# Side-chain changes at the interface of an antibody Fv with ribosomal protein uL24

The surface covered by the binder consisted of loops and adjoining strands of uL24, a protein of the bacterial large ribosomal subunit. All structures and outcomes described here were computed, and none came from measurement.

Target sequence: MKIKKGDNVIVIAGKDRGKTGKVEKVFTKTDMVLVEGVNVITKHQKNRRSGSQGQVVKKAAPVHVSNVALSEGGKPVRVGYKQEGEKKARVSRKSGKTI

Starting Fv: VH: QVQLQQPGAELVKPGASVKLSCKASGYTFTESLMHWVKQRPGRGLEWIGRILPEVGKTKYNEKFKSKATLTVDKPSSTAYMQLSSLTSEDSAVYYCARVSIGPQGSFDYWGQGTTVTVSS VL: QAVVTQESALTTSPGETVTLTCRSSTGAVTESNYANWVQEKPDHLFTGLIGGTSNREPGVPARFSGSLIGNKAALTITGAQTEDEAIYFCALQYGADEVFGGGTKLTVL

Structure prediction before any mutation:
């Protein structure tokens, strides 16, 4: 089952396990995803202009897809498919709703 | 009452495969991870891998990736581990253990283990 | 792969405080390693004590506590009892992987 941008996921292992969030980006070459509110790190960004101070920025870092599952209602959910015209739509096997 | 029930013993021949079972009861099977752990005589625990029963997603210890296959049967709330190409190195006690998904999750409930003996 | 190291054996007496440690070969143990402590009593009787470094499972006596001390995870038994004689394993999580320590045999004399 493939995680896509916009999916709601729950973290099942590693840092932040139990947290849920939307997938903001998928990195298919490394099997990583960015998930809103998950694996947030603090970065110090330098400012190259004279007289300016650097900033502290909170930024999500990628997590491996093996550490997440699709989520519905804060719980892991399996994906199904149903026919919508000539195409198939992803649905929750729990609720039947489109994902 | 959470329970993980495993058969007590399996006697198998070298080169064969065995499929070990772990029947869960007393909780919602699909809402926790199931882990498998190897204990060889004298001490020590080796983590084999885990499965998320709702979706069948697995993660294996690299050492066991070609040895073990984890599956579940959701209707019977049963987790399985198949061990292939058995050798004497595979003689051990094998446990299933539950881990809740949340950040407080621990290996809270364990089966009593299945003793696998590989002998000719 | 990471190696998790525990004392092989410790001896204490009833009423004493004893601390078991859990060290990672990769560096300091942090909250992100989700340290777990498990008790093994005779006949393969395993019971989870602590998850997520310090979270005591329901029904586990209050004398058991988990923490980070220095660069290690620690299980402290405050006021040890004779029934606490057992083997104690820690497990540390590294990403999606779990690694168990070798176990500490605790003797209560």
């Amino acid at each position: 089952m493939k995680i896509k941008k916009g999916d709601n996921v729950i973290v099942i292992a590693g840092k932040d396990r139990g947290k849920t969030g939307k997938v903001e980006k998928v990195f298919t070459k490394t099997d990583m995803v960015l998930v809103e509110g998950v694996n947030v790190i603090t970065k110090h960004q330098k400012n190259r202009r004279s007289g300016s101070q650097g900033q502290v920025v909170k930024k999500a870092a990628p997590v491996h897809v093996s550490n997440v599952a699709l989520s519905e209602g804060g719980k892991p959910v399996r994906v199904g498919y149903k026919q919508e015209g000539e195409k198939k739509a992803r649905v929750s096997r729990k609720s039947g709703k489109t994902i | 009452q959470v329970q993980l029930q495993q058969p007590g013993a399996e006697l198998v021949k070298p080169g064969a495969s065995v499929k070990l079972s772990c029947k869960a009861s007393g909780y919602t099977f699909t809402e926790s991870l199931m882990h498998w752990v190897k204990q060889r005589p004298g001490r020590g625990l080796e983590w084999i891998g885990r499965i998320l029963p709702e979706v069948g997603k697995t993660k294996y210890n690299e050492k066991f990736k070609s040895k073990a296959t984890l599956t579940v049967d959701k209707p019977s709330s049963t987790a399985y581990m198949q061990l292939s190409s058995l050798t004497s190195e595979d003689s051990a006690v094998y446990y299933c253990a539950r881990v809740s998904i949340g950040p407080q999750g621990s290996f809270d409930y364990w089966g009593q283990g299945t003793t696998v003996t590989v002998s000719s | 792969q990471a190696v998790v190291t525990q004392e092989s054996a410790l001896t204490t007496s009833p009423g004493e405080t004893v601390t078991l440690t859990c060290r990672s070969s990769t560096g300091a143990v942090t909250e992100s390693n989700y340290a777990n402590w498990v008790q093994e009593k005779p006949d393969h009787l395993f019971t989870g004590l602590i998850g997520g470094t310090s979270n005591r499972e329901p029904g586990v006596p209050a004398r058991f506590s988990g923490s980070l001390i220095g660069n290690k995870a620690a299980l402290t038994i405050t006021g040890a009892q004779t029934e606490d004689e057992a083997i104690y394993f820690c497990a540390l999580q590294y990403g999606a992987d779990e690694v168990f320590g070798g176990g500490t045999k605790l003797t209560v004399l």

Numbering ran sequentially along each chain rather than by an antibody scheme. Binder residues are marked heavy or light, and all others belong to the target. Each step was made on the best design so far, the current lead.

## The third CDR loops and the Arg78 edge

In step 1, when heavy S100M, heavy G105L and light Q93L were modeled together, the complex was destabilized. Neither the starting design nor this CDR-H3 and CDR-L3 variant could be placed reliably on the target, so contacts offered no explanation. The starting design remained the current lead.

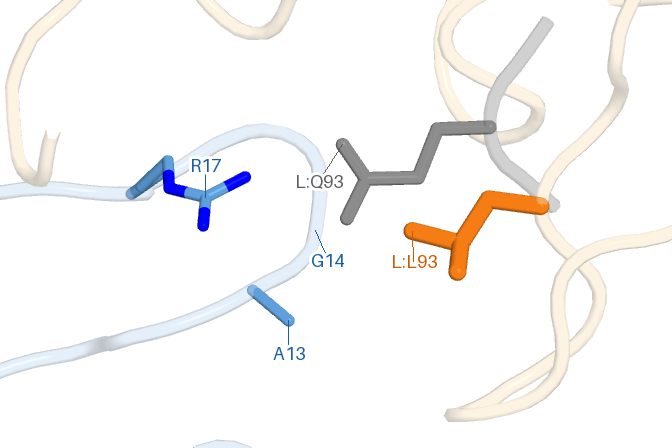
Light Q93L is shown near target Ala13, Gly14 and Arg17, with the old side chain gray, the new one orange and target residues blue. These views use one predicted model apiece and draw its polar contacts as dashes; the text goes by what most predictions agree on, which may be fewer bonds.

In step 2, heavy G56D in CDR-H2 and heavy V99I in CDR-H3 were expected to raise affinity greatly. A defined binding mode emerged, in which heavy Asp56 formed a salt bridge with target Arg78 and heavy Ile99 grazed Arg17. Charge pairing may have helped to orient the Fv, although the two contributions were not separated. Both changes were carried forward.

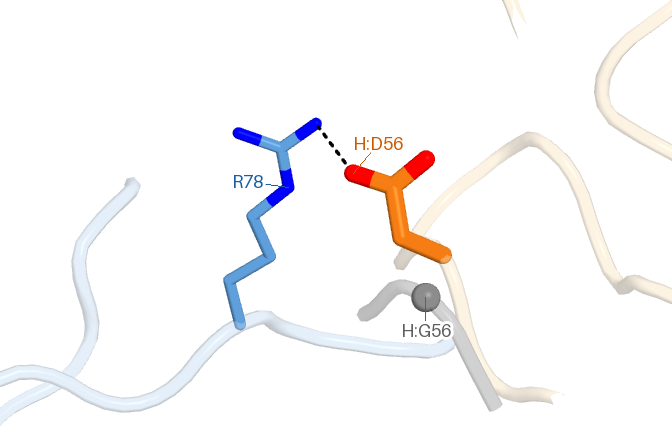
Heavy G56D is shown with target Arg78.

In step 3, the heavy I99T variant's predicted hold on the target was far looser than that of the current lead. Isoleucine had made only marginal contact with target Arg17, yet with threonine the binding mode became uncertain. The larger, nonpolar side chain may have supported the base of CDR-H3, and it was retained.

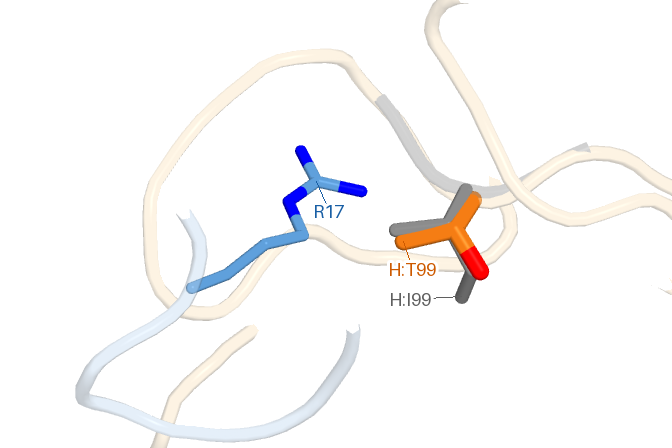
Heavy I99T is superimposed on the earlier design's pose, near target Arg17.

## Around target Pro76 and Ile12

In step 4, the heavy V55I variant's predicted affinity increased. Both valine and isoleucine at this CDR-H2 position rested against target Pro76, Val77 and Arg78. Because the partners were the same, the added carbon probably filled the existing site more completely. The variant became the current lead.

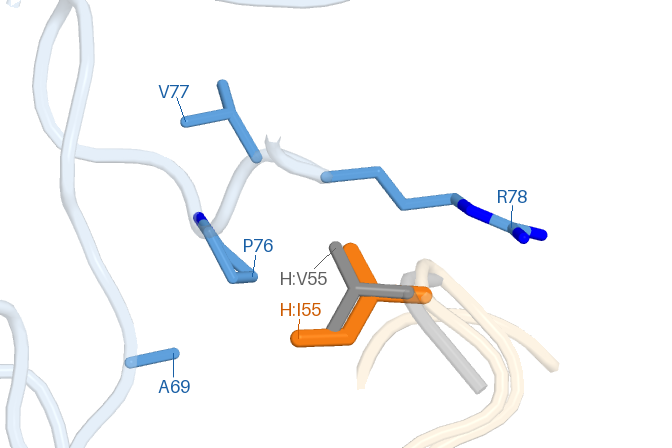
Heavy V55I is shown with target Ala69, Pro76, Val77 and Arg78.

In step 5, with the current lead as the baseline, heavy L33F, heavy E54D and light G95H lowered predicted affinity. In CDR-H1, heavy Phe33 reached target Ile12 as well as Ala13, whereas the shortened heavy Asp54 only skimmed Arg78 and Pro76, on which glutamate had packed. Light His95 exchanged a backbone hydrogen bond to Asn67 for contact with Met32 and His64.

Elsewhere, heavy Leu52 left Pro76, and heavy Ser100 and heavy Gly102 lost backbone hydrogen bonds to Arg17 while heavy Glu31 gained one. The losses may have outweighed the gains, but no single change could be blamed, and none was kept.

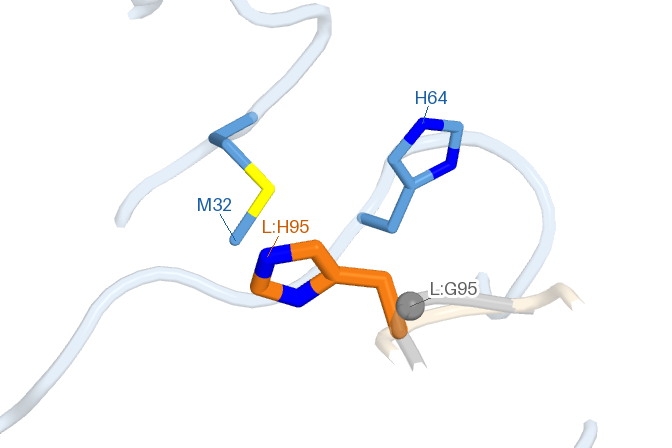
Light G95H is shown with target Met32 and His64.

In step 6, when heavy I55D was modeled, the complex was strongly destabilized. Isoleucine had lain along target Pro76, Val77 and Arg78, and the variant had no dependable placement. Despite the nearby arginine, burying a carboxylate against proline and valine was probably costly. Heavy Ile55 stayed.

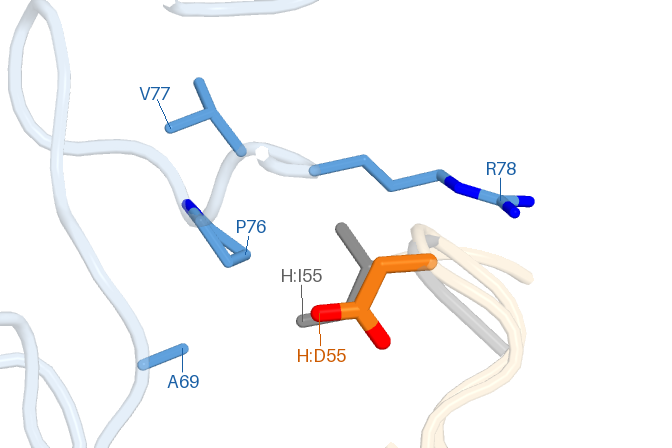
Heavy I55D is overlaid on the earlier design's pose, beside target Ala69, Pro76, Val77 and Arg78.

## The target loop from Ile12 to Arg17

In step 7, heavy G105E was expected to lower affinity sharply. This CDR-H3 glycine had only brushed target Arg17, and with glutamate no reliable complex was obtained. The loop may have needed glycine's small size or backbone freedom more than a potential charge pair. The change was dropped.

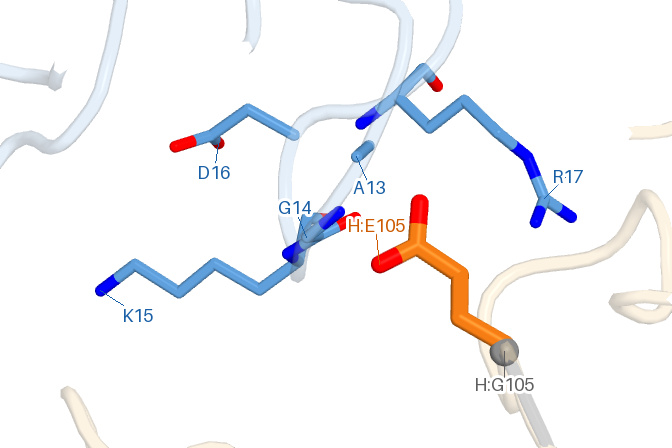
Heavy G105E is laid onto the earlier design's pose, alongside target Ala13 through Arg17.

In step 8, the variant carrying heavy K57F, heavy S100W and light Y34W had a much looser predicted hold than the current lead. Heavy Phe57 still lay against target Ile12 and Ser66 but could not reproduce lysine's hydrogen bonds to the backbone of Val65 and Val68. Heavy Trp100 preserved the backbone bond to Arg17, and light Trp34, in CDR-L1, stayed on Gly14 and Lys15. Heavy Lys74 also came close to the like-charged Arg78. Lost hydrogen bonds and added repulsion were plausible causes, though no change was tested alone. All three were discarded.

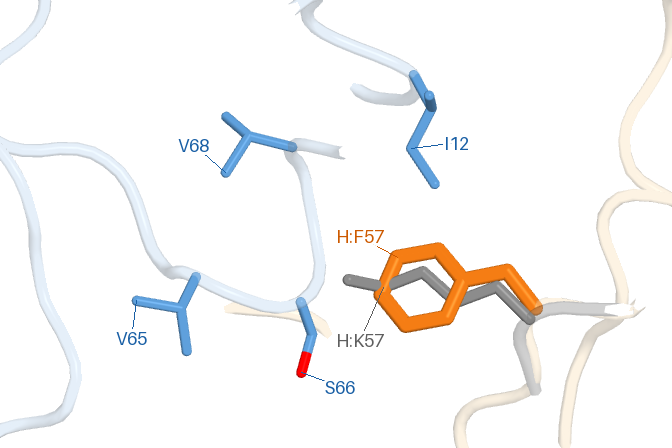
Heavy K57F is shown with target Ile12, Val65, Ser66 and Val68.

In step 9, predicted affinity increased for the variant combining heavy P103G, light Y34N and light G95R. Heavy Gly103 formed a backbone hydrogen bond to target Arg17 where proline had made no lasting contact, perhaps because the loop could now adjust. The smaller light Asn34 kept Gly14 but released Lys15. Light Arg95 retained the backbone bond to Asn67 and added packing against His64.

Farther away, heavy Glu31 gained a salt bridge with Lys75, heavy Leu33 reached Ile12, and heavy Ile55 made a backbone hydrogen bond to Arg78. Heavy Glu54 lost its packing on Pro76, and heavy Gly102 its bond to Arg17. The benefit could be assigned only to the set, which was carried forward whole.

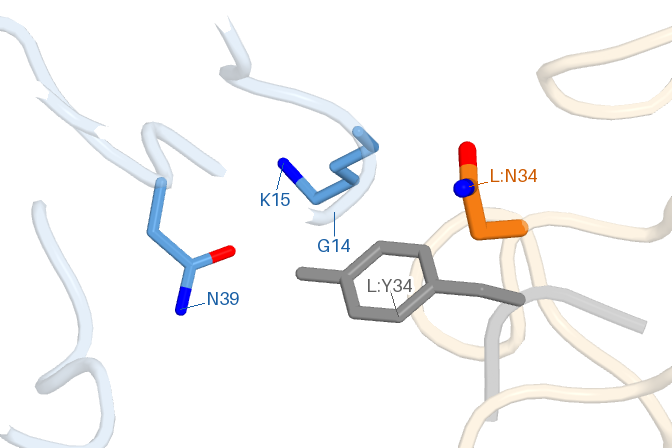
Light Y34N is shown with target Gly14, Lys15 and Asn39.

In step 10, heavy G102K kept predicted affinity at about the level of the current lead. A glancing contact with target Arg17 gave way to equally light contacts with Gly18 and Gly74, suggesting that the lysine remained largely in solvent. It was not adopted.

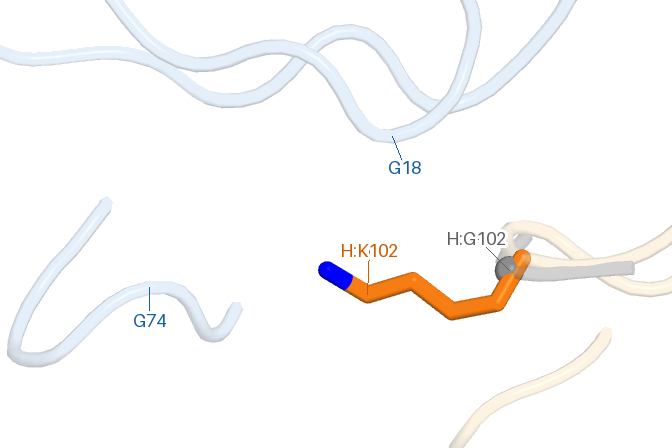
Heavy G102K is shown with target Gly18 and Gly74.

In step 11, when heavy Q104D was modeled, the complex was destabilized. Both residues only grazed target Arg17, and aspartate formed no salt bridge. Although light Arg95 gained contact with Met32, heavy Leu33 and heavy Ile101 withdrew from Ile12, and heavy Ile55 lost its backbone bond to Arg78. The penalty therefore seemed indirect, possibly a shift in how the Fv was seated. Glutamine was retained.

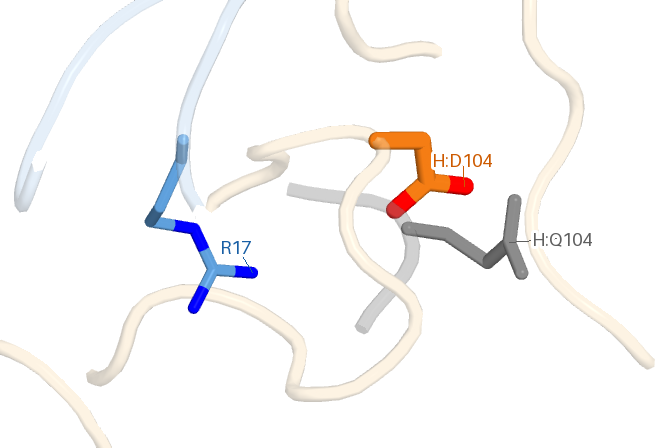
Heavy Q104D is shown with target Arg17.

## Target His64 to Val68 and the neighboring surface

In step 12, heavy R50N and heavy K57I, both in CDR-H2, were expected to lower affinity greatly. Heavy Arg50 had hydrogen-bonded to target Asn67 and the backbone of Ser66, and heavy Lys57 to the backbone of Val65 and Val68. The variant could not be positioned with confidence and was set aside. Asparagine probably lacked the necessary reach, and isoleucine has no side-chain donor, but their separate effects were unknown.

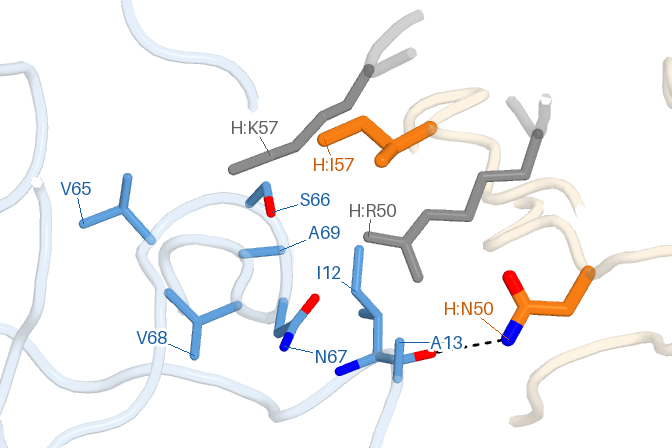
Heavy R50N and heavy K57I are shown with target Ile12, Ala13 and Val65 through Ala69.

In step 13, the predicted hold of the variant with heavy L52F and heavy S100F was neither appreciably firmer nor looser than that of the current lead. Heavy Phe52 covered target Ile12 and Pro76 as leucine had, while heavy Phe100 traded serine's backbone bond to Arg17 for a faint contact. Heavy Glu31 lost its salt bridge with Lys75, but heavy Glu54 settled on Pro76 and light Arg95 on Met32. These effects may have cancelled, and the current lead stood.

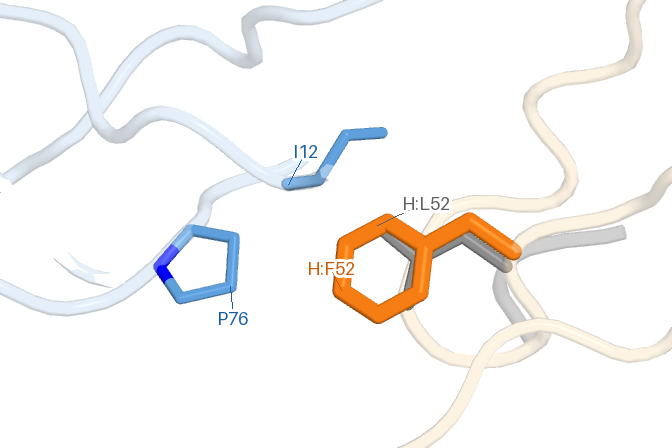
Heavy L52F is shown with target Ile12 and Pro76.

In step 14, the light R95K variant's predicted affinity was essentially maintained. Lysine reproduced both the packing against target His64 and the backbone bond to Asn67, so the guanidinium group appeared dispensable. The current lead kept arginine.

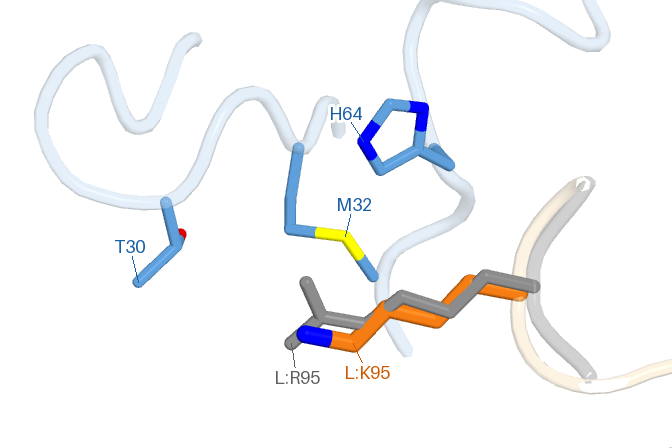
Light R95K is shown with target Thr30, Met32 and His64.

In step 15, relative to the current lead, heavy L33W, heavy E54F and heavy K57L lowered predicted affinity steeply. Heavy Leu33 had fitted against target Ile12 and Ala13, heavy Glu54 had skimmed Pro76 and Arg78, and heavy Lys57 had bonded to the backbone of Val65 and Val68. No trustworthy binding mode remained. Loss of the lysine's amino group or crowding by the aromatic rings could have been responsible, and the changes were rejected.

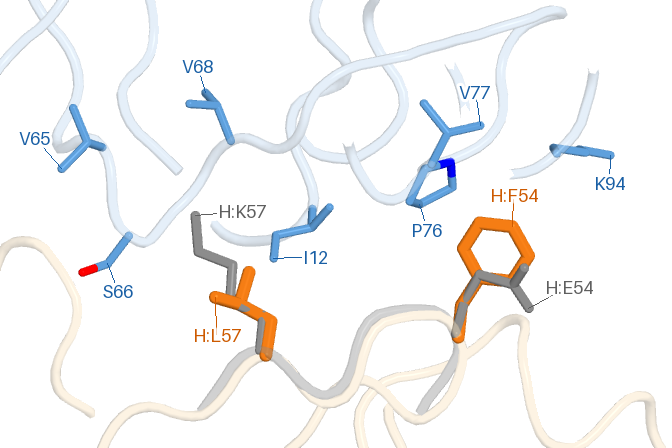
Heavy K57L and heavy E54F are superimposed on the earlier design's pose, near target Ile12, Val65, Ser66, Val68 and Pro76.

## The interface as a whole

The best design overall came from step 9 and was predicted to bind far better than the start, with moderate confidence in its modeled interface. It carried V55I, G56D, V99I and P103G in the heavy chain, and Y34N and G95R in the light chain.

Final Fv: VH: QVQLQQPGAELVKPGASVKLSCKASGYTFTESLMHWVKQRPGRGLEWIGRILPEIDKTKYNEKFKSKATLTVDKPSSTAYMQLSSLTSEDSAVYYCARISIGGQGSFDYWGQGTTVTVSS VL: QAVVTQESALTTSPGETVTLTCRSSTGAVTESNNANWVQEKPDHLFTGLIGGTSNREPGVPARFSGSLIGNKAALTITGAQTEDEAIYFCALQYRADEVFGGGTKLTVL

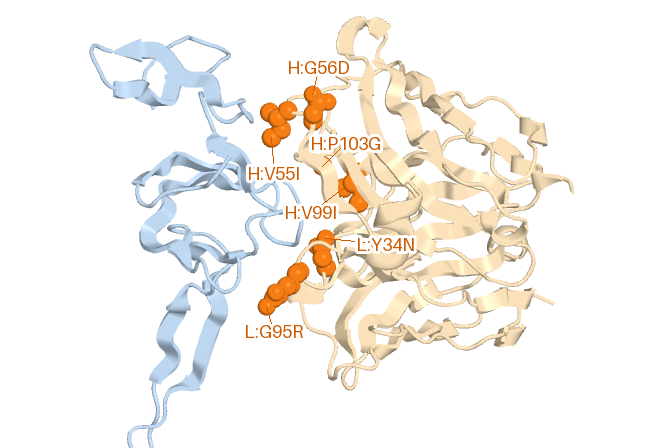
The whole final complex is shown with the target pale blue, the binder pale orange and side chains that differ from the start as orange spheres.

The predictions favored an interface built largely on CDR-H2, with a branched hydrophobic residue at heavy 55 against target Pro76 and Val77, and an acid at heavy 56 facing Arg78. Long hydrogen-bond donors at heavy 50 and 57 engaged Val65 through Val68. Nonpolar side chains at heavy 33, 52 and 101 covered Ile12, and heavy Glu31 paired with Lys75. CDR-H3 held Arg17 through backbone hydrogen bonds, and its favored form had heavy Ile99, Gly103, Gln104 and Gly105. At light 95, arginine and lysine served about equally against His64.

The predictions disfavored threonine at heavy 99 and every combination that replaced heavy Lys57 with a hydrophobic residue. They also disfavored acids at heavy 55, 104 and 105, even though each position lay near a target arginine. On this basic surface, added negative charge accompanied a predicted gain only where it formed a salt bridge.